Nanobody variants against the ribonuclease P protein

Target, the ribonuclease P protein component from Bacillota: MKKAYRIKKADEFTEIIKNRQFYKSKGIILYVRKRKEDIPRVGITVKKKIGNAVVRNKVKRQVRMMVQEIYSFEEDFDSILLIREDYLENDYKNNKNNLERIVKQVRIKK

Starting nanobody, numbered sequentially along its chain: EVQLVESGGGLVKPGGSLRLSCAASGFTISTYDMAWFRQAPGKEREFVSAIFFEGNTMYVDSVKGRFTISRDNAKNSLYLQMNSLRAEDTAVYYCAAFEDIDDSFIWKDYWGQGTLVTVSS

Co-folded model of the target and the binder:
Amino acid sequence: MKKAYRIKKADEFTEIIKNRQFYKSKGIILYVRKRKEDIPRVGITVKKKIGNAVVRNKVKRQVRMMVQEIYSFEEDFDSILLIREDYLENDYKNNKNNLERIVKQVRIKK
Amino acid sequence: EVQLVESGGGLVKPGGSLRLSCAASGFTISTYDMAWFRQAPGKEREFVSAIFFEGNTMYVDSVKGRFTISRDNAKNSLYLQMNSLRAEDTAVYYCAAFEDIDDSFIWKDYWGQGTLVTVSS
């Protein structure tokens, strides 16, 4: 995925979360907003409670691979994926299925 | 100019082995997370394996114990050794590179054009 699909700035993360449109599954909260640019952007953040830096990095990398499997990068919304500690209770396949289900539920309002 | 070029695909019988190669140019793979994905006809692209810049590896469960990802930094190349091949492994295999680690893991990515693996009697 191109670097342009990435949400990096802390203020942009805050803007998306403040939009308050979200979808929950076990271990994953998906925050969305109407896409700001011609391409959808996706950010991943992992709660510190999930574990140490090694664990959090492993989780971020797994979720990146899931995003590459699930997203077409033609979506009409920007995304923040917040990963919570109960993510670790599922294997890769179940976490991916949960993420895919909530991504497919997204409907952009306003 | 960044390029990833896969090779080593082909026709193999069930139980056989193949070794895929991915030659990188225009960047140094040692600072990237490298991965293999595959896409079977009529199916979505799926993750197969990754080797991260620090050397850690990851495999989807269906290939654990059969596939081995590796890299040779001196040759700037990524490999996938595929043993005990099954019909369900039939797919186009893609090499991918993901730029440096940051708090956000959806970075600029580079993809090859793919190499076909067919597992058939």

All structures and binding outcomes here are predictions, with no measured affinities behind them.

Variant 1. With the starting nanobody as the reference, what comes of mutating Ile101 to Tyr, Asp102 to Gln and Lys108 to Ile in CDR3?

Prediction: The variant is inferior by the score. The original residues only graze the target: Ile101 at its Arg61 and Arg64, Asp102 at its Lys8, and Lys108 at its N-terminus. The variant has no reliable pose, and these light contacts do not explain the loss.

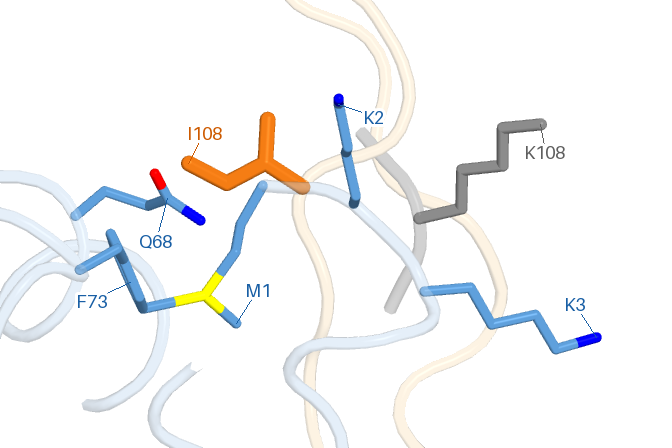
Lys108 to Ile, overlaid on the earlier pose, with the old side chain gray, the new one orange, and target Met1, Lys2, Lys3, Gln68 and Phe73 blue. The close-ups each come from a single predicted structure, whose polar contacts are dashed; some don't hold up in repeat predictions, and the text doesn't count them.

Variant 2. How does Glu54 to Asp in CDR2 fare?

Prediction: It is superior by the score and becomes the reference. Both acids form a salt bridge with target Arg61, so the shorter one may hold that pairing in a better geometry. Binder Phe52 also gains packing on target Met65, while binder Asp33, Ile106 and Trp107 lose contacts with target Arg61, Ile44 and Arg6, respectively.

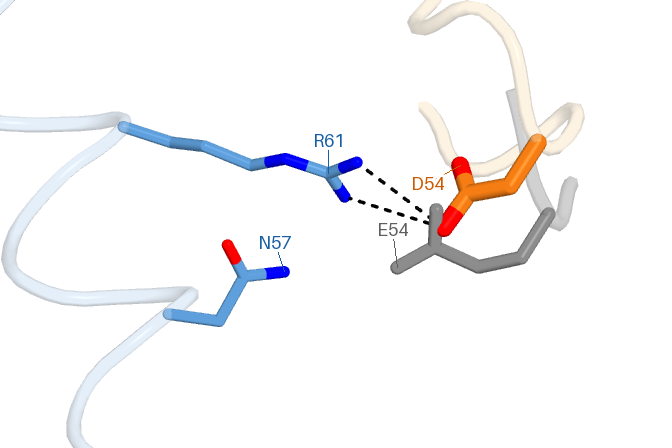
Glu54 to Asp, with target Asn57 and Arg61.

Variant 3. What if Phe52 to Tyr in CDR2 accompanies Asp102 to Ser and Phe105 to Trp in CDR3?

Prediction: A loss is predicted. In the reference, Phe52 rests against target Arg61 and Met65, Phe105 against target Ile44, and Asp102 brushes target Lys60. Larger aromatics might crowd these sites, but the variant's placement is uncertain and no mutation is isolated.

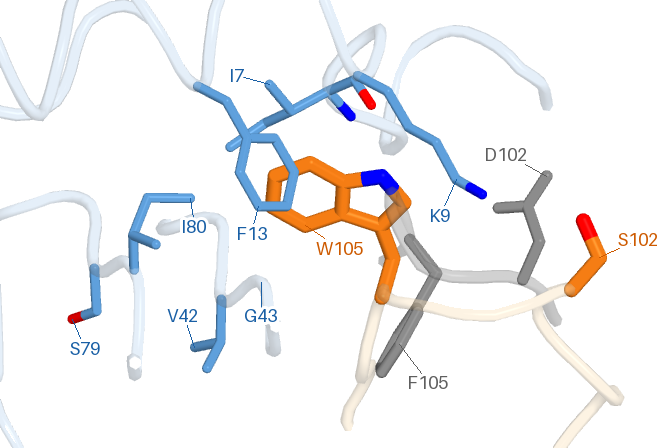
Phe105 to Trp and Asp102 to Ser, with target Ile7, Lys9, Phe13, Val42 and Ile80.

Variant 4. What is the effect of Phe98 to Val in CDR3?

Prediction: The predicted loss is large. Phe98 lies against Met65 and Gln68 on a target helix. Valine is also hydrophobic but probably too short to cover that surface, and no dependable pose emerges.

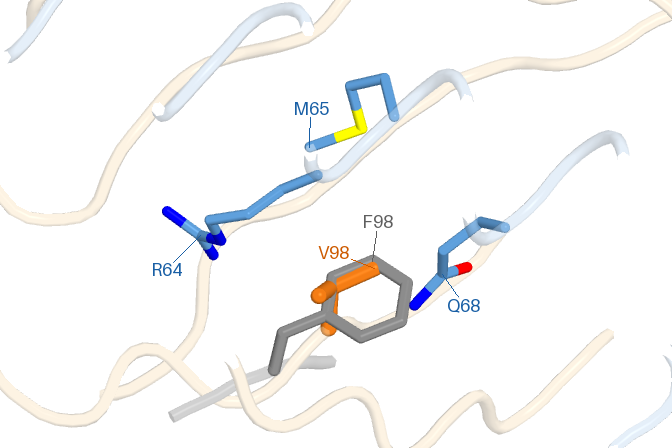
Phe98 to Val, with target Arg64, Met65 and Gln68.

Variant 5. How does CDR3 respond to Glu99 to Trp, Phe105 to Glu and Ile106 to Tyr?

Prediction: This variant is far inferior by the score. In the reference, Glu99 has a backbone hydrogen bond with target Arg64, Phe105 meets target Ile44, and Ile106 meets target Tyr5 and Arg6. The new pose is unresolved. Losing an acid near arginine, or adding one near isoleucine, could each be costly.

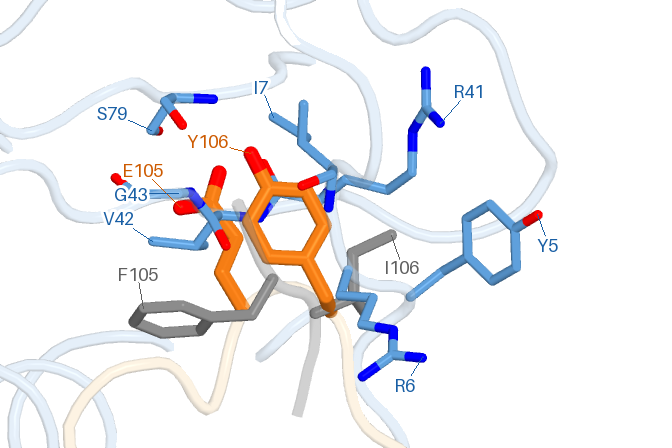
Ile106 to Tyr and Phe105 to Glu, overlaid on the earlier pose, with target Tyr5, Arg6, Arg41 and Val42.

Variant 6. What follows from Phe52 to Leu in CDR2 with Glu99 to Asp and Asp100 to Gly in CDR3?

Prediction: A large predicted loss follows. The Phe52 ring that covers target Arg61 and Met65 is removed, and both CDR3 mutations alter residues touching target Arg64. Support along this helix may weaken, though without a trustworthy pose the cause stays open.

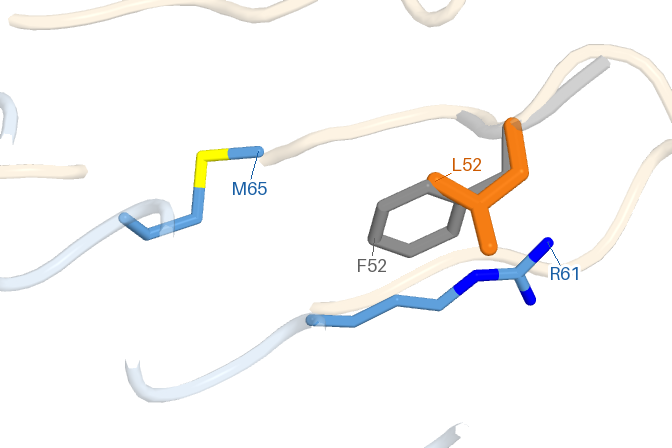
Phe52 to Leu, overlaid on the earlier pose, with target Arg61 and Met65.

Variant 7. How does Ala35 to Leu in CDR1 compare with the reference?

Prediction: It is far inferior by the score. Ala35 just reaches target Met65, which binder Phe52 and Phe98 already flank. The variant cannot be placed with confidence, perhaps because leucine takes up room the methionine needs.

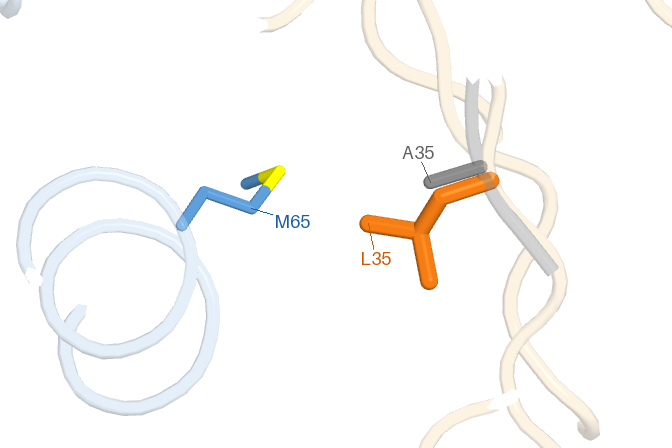
Ala35 to Leu, with target Met65.

Variant 8. What does Phe105 to Ile do in CDR3?

Prediction: The score is about level, and the reference stands. Phenylalanine contacts target Ile44, whereas isoleucine leans on target Arg41 along the same strand. An aromatic ring seems dispensable here.

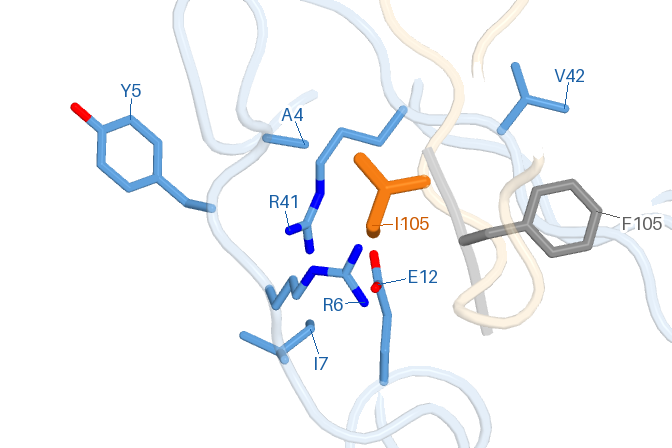
Phe105 to Ile, with target Arg6, Ile7, Glu12, Arg41 and Val42.

Variant 9. What about Phe52 to Tyr in CDR2 with Phe105 to Asp and Trp107 to Glu in CDR3?

Prediction: Together they bring a large predicted loss. In the reference, Phe105 sits on target Ile44, and Trp107 lightly touches target Tyr5, Val67 and Gln68. The variant has no clear pose. Carboxylates are costly to strip of water and plausibly suit this partly nonpolar patch poorly.

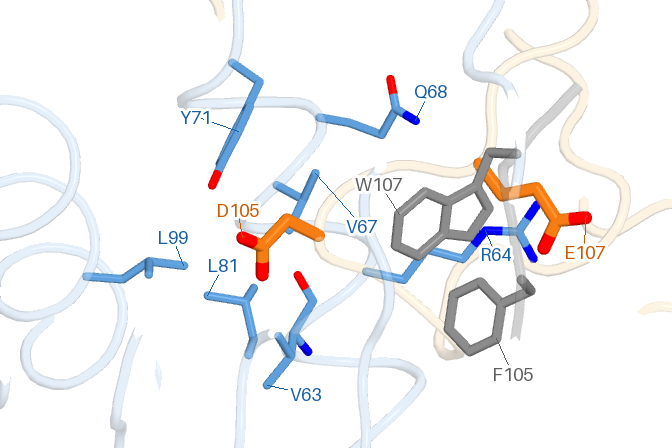
Phe105 to Asp and Trp107 to Glu, overlaid on the earlier pose, with target Arg64, Val67, Gln68 and Tyr71.

Variant 10. What happens when CDR1 takes Asp33 to Ile?

Prediction: The result is far inferior by the score. Asp33 forms a salt bridge with target Arg64, which isoleucine cannot do. Although the new pose is unreliable, this single mutation suggests that the charge pair matters greatly.

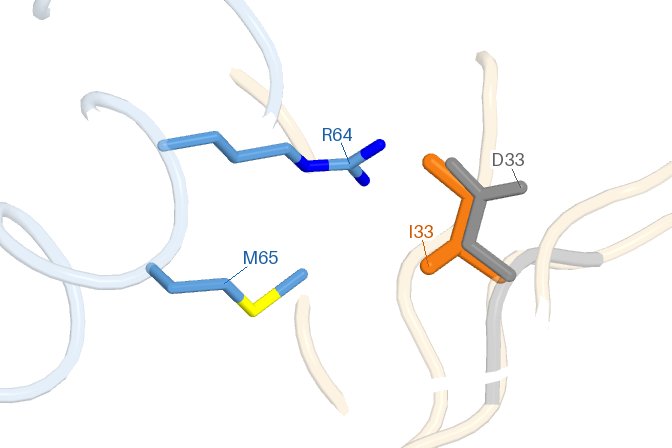
Asp33 to Ile, overlaid on the earlier pose, with target Arg64 and Met65.

Variant 11. Where do Phe52 to Tyr in CDR2, with Phe105 to Ile and Asp109 to Ser in CDR3, leave the design?

Prediction: They leave it inferior by the score. Phe52 normally covers target Arg61 and Met65, and Asp109 skims target Gln68; the new contacts are uncertain. Since Phe105 to Ile is neutral alone, suspicion falls on the other mutations or the combination.

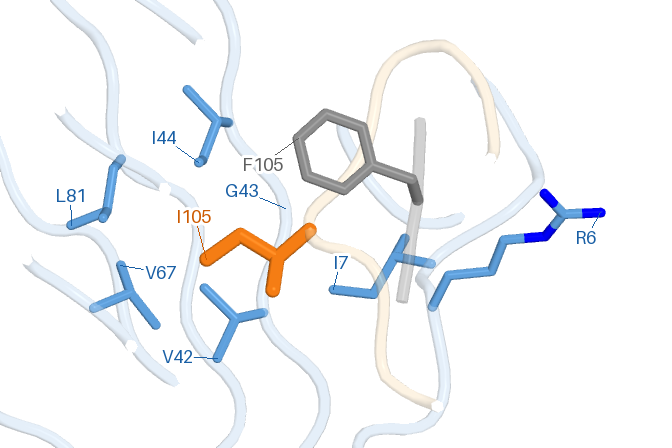
Phe105 to Ile, overlaid on the earlier pose, with target Val42, Gly43, Ile44 and Val67.

Variant 12. How does Ser104 to Thr in CDR3 turn out?

Prediction: Essentially no change is predicted, so serine stays. Serine grazes target Arg6 through Lys9, and threonine grazes target Lys9 and Val42 through Ile44. One set of light contacts apparently substitutes for another.

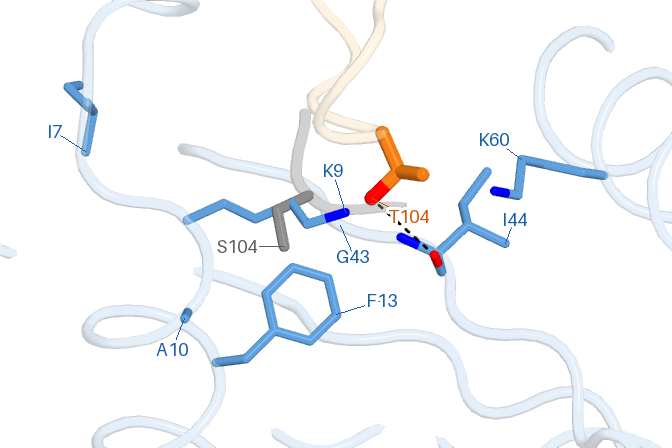
Ser104 to Thr, with target Ile7, Lys9, Gly43 and Ile44.

Variant 13. What results from Phe53 to Ser in CDR2?

Prediction: A predicted gain makes this the reference. Phe53 only brushes target Arg61, and serine has no consistent contact in this model. Salt bridges from binder Glu44 to target Lys104 and binder Asp103 to target Lys60 disappear, so the contacts do not explain the gain. Removing a little-used hydrophobic ring may help.

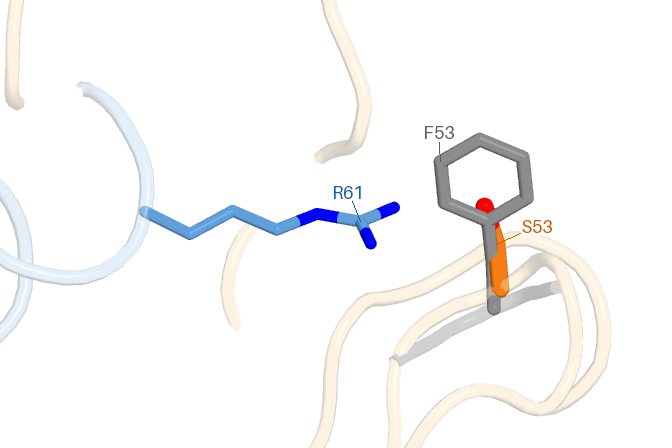
Phe53 to Ser, with target Arg61.

Variant 14. What comes of Phe105 to Thr, Ile106 to Ser and Asp109 to Ala in CDR3?

Prediction: The variant is superior by the score, and all three mutations carry forward. Position 105 trades packing on target Phe13, Val42 and Ile80 for lighter contacts. Ser106 and Ala109 graze target Arg6 and Gln68, respectively, where their predecessors have no steady partner.

Meanwhile, binder Trp107 gains packing on target Val42 and a hydrogen bond to its backbone. Binder Phe47 reaches target Tyr92, though binder Phe98 leaves target Arg64. Smaller neighbours may let the tryptophan settle against the strand, but no single mutation can take the credit.

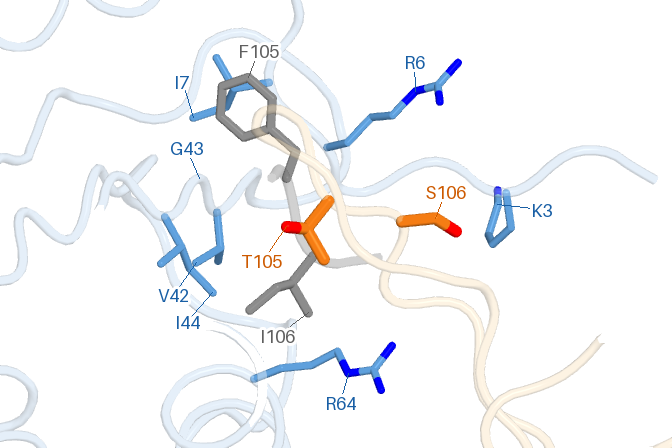
Phe105 to Thr and Ile106 to Ser, with target Arg6, Val42, Gly43 and Ile44.

Variant 15. How does Lys108 to Asp in CDR3 fare?

Prediction: It gives a large predicted loss. Lysine has no lasting target contact, while aspartate just touches target Lys2 and Tyr5, and binder Trp107 loses its packing on target Gln68. These changes hardly explain so large an effect; the charge reversal may disturb the loop itself.

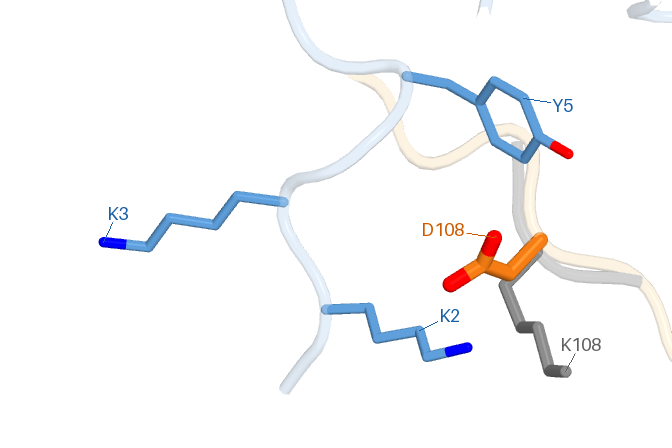
Lys108 to Asp, with target Lys2, Lys3 and Tyr5.

Variant 16. What if Asp33 to Ala in CDR1, Asp54 to Thr in CDR2 and Ser104 to Asn in CDR3 are combined?

Prediction: The combination is far inferior by the score. In the reference, Asp33 and Asp54 pair with target Arg64 and Arg61, while Ser104 rests on target Arg6 and hydrogen bonds to the backbone of target Ile7 and Lys9. No convincing pose remains. Losing the acids is a likely cause, consistent with variant 10, though asparagine may contribute.

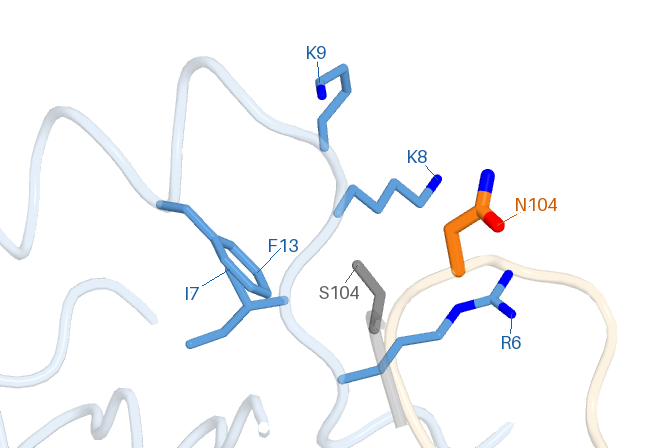
Ser104 to Asn, overlaid on the earlier pose, with target Arg6, Ile7, Lys8 and Lys9.

Variant 17. What is the effect of Ile101 to Val, Ser104 to Gly and Ser106 to Tyr in CDR3?

Prediction: The variant is superior by the score and becomes the reference. The pose shifts. Where Ser106 only grazes target Arg6, Tyr106 lies across target Arg41, Val42 and Gly43 and hydrogen bonds to target Glu12. Position 101 gives up packing on target Arg64, and Gly104 exchanges serine's hydrogen bonds for light contact with target Lys60 and Arg64.

Binder Asp33 regains its bridge to target Arg61, and binder Phe98 returns to target Arg64. Binder Met58 replaces Phe47 on target Tyr92, while binder Phe52 and Met58 leave target Met65. Glycine's flexibility may help tyrosine reach the strand, but their effects are not separated. Tyr106 also appears in the far inferior variant 5, so its context probably matters.

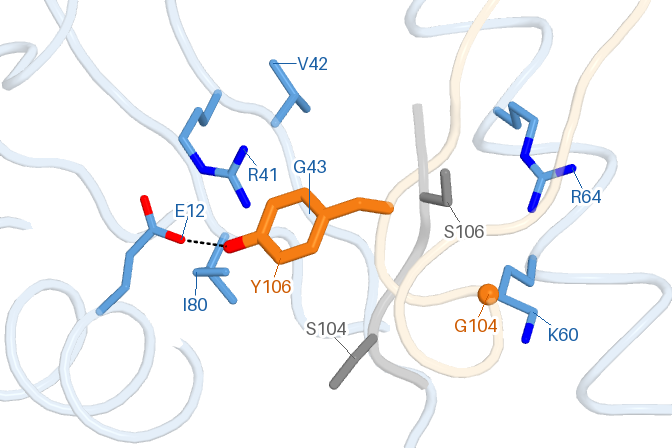
Ser106 to Tyr and Ser104 to Gly, with the old binder overlaid on the new pose, beside target Glu12, Arg41, Val42, Gly43, Lys60 and Arg64.

Variant 18. How does Trp107 to Pro in CDR3 compare?

Prediction: It is a predicted loss. Tryptophan spans target Val42, Ile44, Arg64 and Val67, whereas proline merely brushes target Gln68. The pose moves, breaking salt bridges from binder Asp33 to target Arg61 and binder Asp100 to target Arg64. Renewed packing on target Met65 and a backbone hydrogen bond between binder Tyr106 and target Val42 apparently cannot make up for a broad ring linking strand and helix.

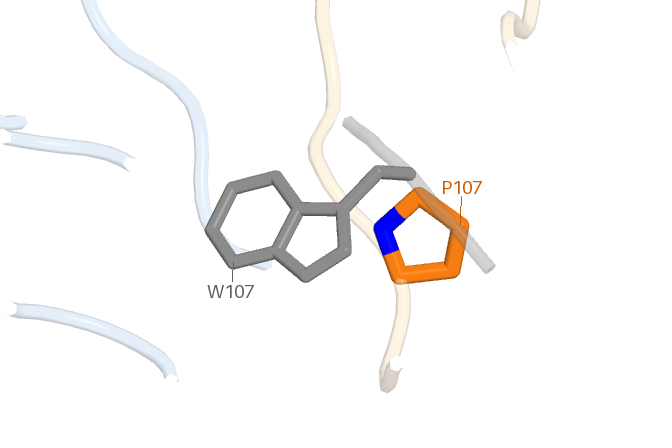
Trp107 to Pro, with the old binder overlaid on the new pose and no target residue close enough to draw.

Variant 19. What does Tyr106 to Phe do in CDR3?

Prediction: The two are about equal by the score, and tyrosine is kept. Phenylalanine loses the hydrogen bond to target Glu12 but packs against that residue and target Arg41, Val42, Gly43 and Ile80. The ring seems to matter more than the hydroxyl.

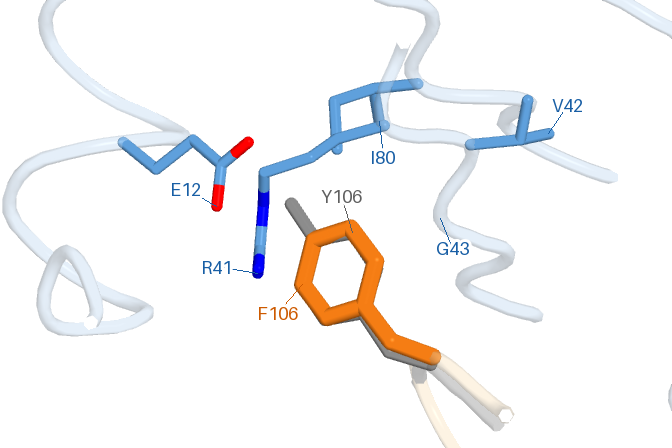
Tyr106 to Phe, with target Glu12, Arg41, Val42, Gly43 and Ile80.

The best design overall is variant 17, far superior to the start by the score and with a confidently modelled interface. It carries Phe53 to Ser, Glu54 to Asp, Ile101 to Val, Ser104 to Gly, Phe105 to Thr, Ile106 to Tyr and Asp109 to Ala.

Final sequence: EVQLVESGGGLVKPGGSLRLSCAASGFTISTYDMAWFRQAPGKEREFVSAIFSDGNTMYVDSVKGRFTISRDNAKNSLYLQMNSLRAEDTAVYYCAAFEDVDDGTYWKAYWGQGTLVTVSS

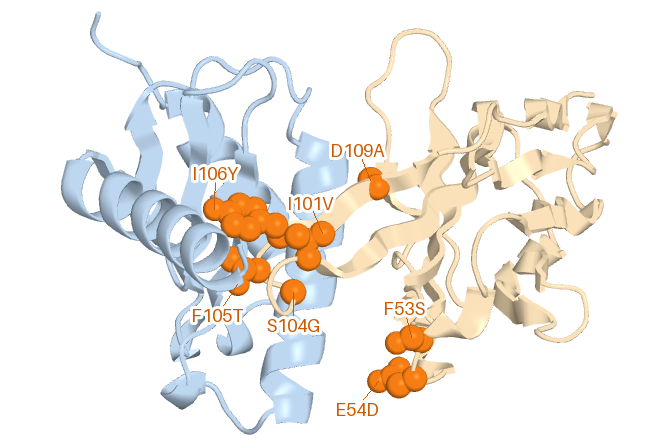
The whole final complex, with the target pale blue, the binder pale orange and side chains that differ from the start as orange spheres.

Against this target, the predictions favor acids facing its helical Arg61 and Arg64. Binder Asp33 bridges both arginines, Asp54 pairs with the first and Asp100 with the second, and Ser53 adds a hydrogen bond to the first in the final model. Around target Met65 and Gln68, they favor aromatic packing from binder Phe98, with a small residue at binder position 35. Framework Phe37, Phe47 and Trp111 also line this helix, though they go untested. Binder Phe52 seems worth keeping, since every variant replacing it is inferior, albeit always with other mutations.

Along the target strand from Arg41 to Ile44, the predictions favor an aromatic ring at binder position 106 and tryptophan at 107, preceded in the best design by the compact Gly104 and Thr105. They disfavor removing binder Asp33, shrinking Phe98, enlarging Ala35, putting proline at 107 or reversing the charge of Lys108. Acids appear useful where they meet a particular basic partner, whereas every variant adding one at binder position 105, 107 or 108 shows a large predicted loss.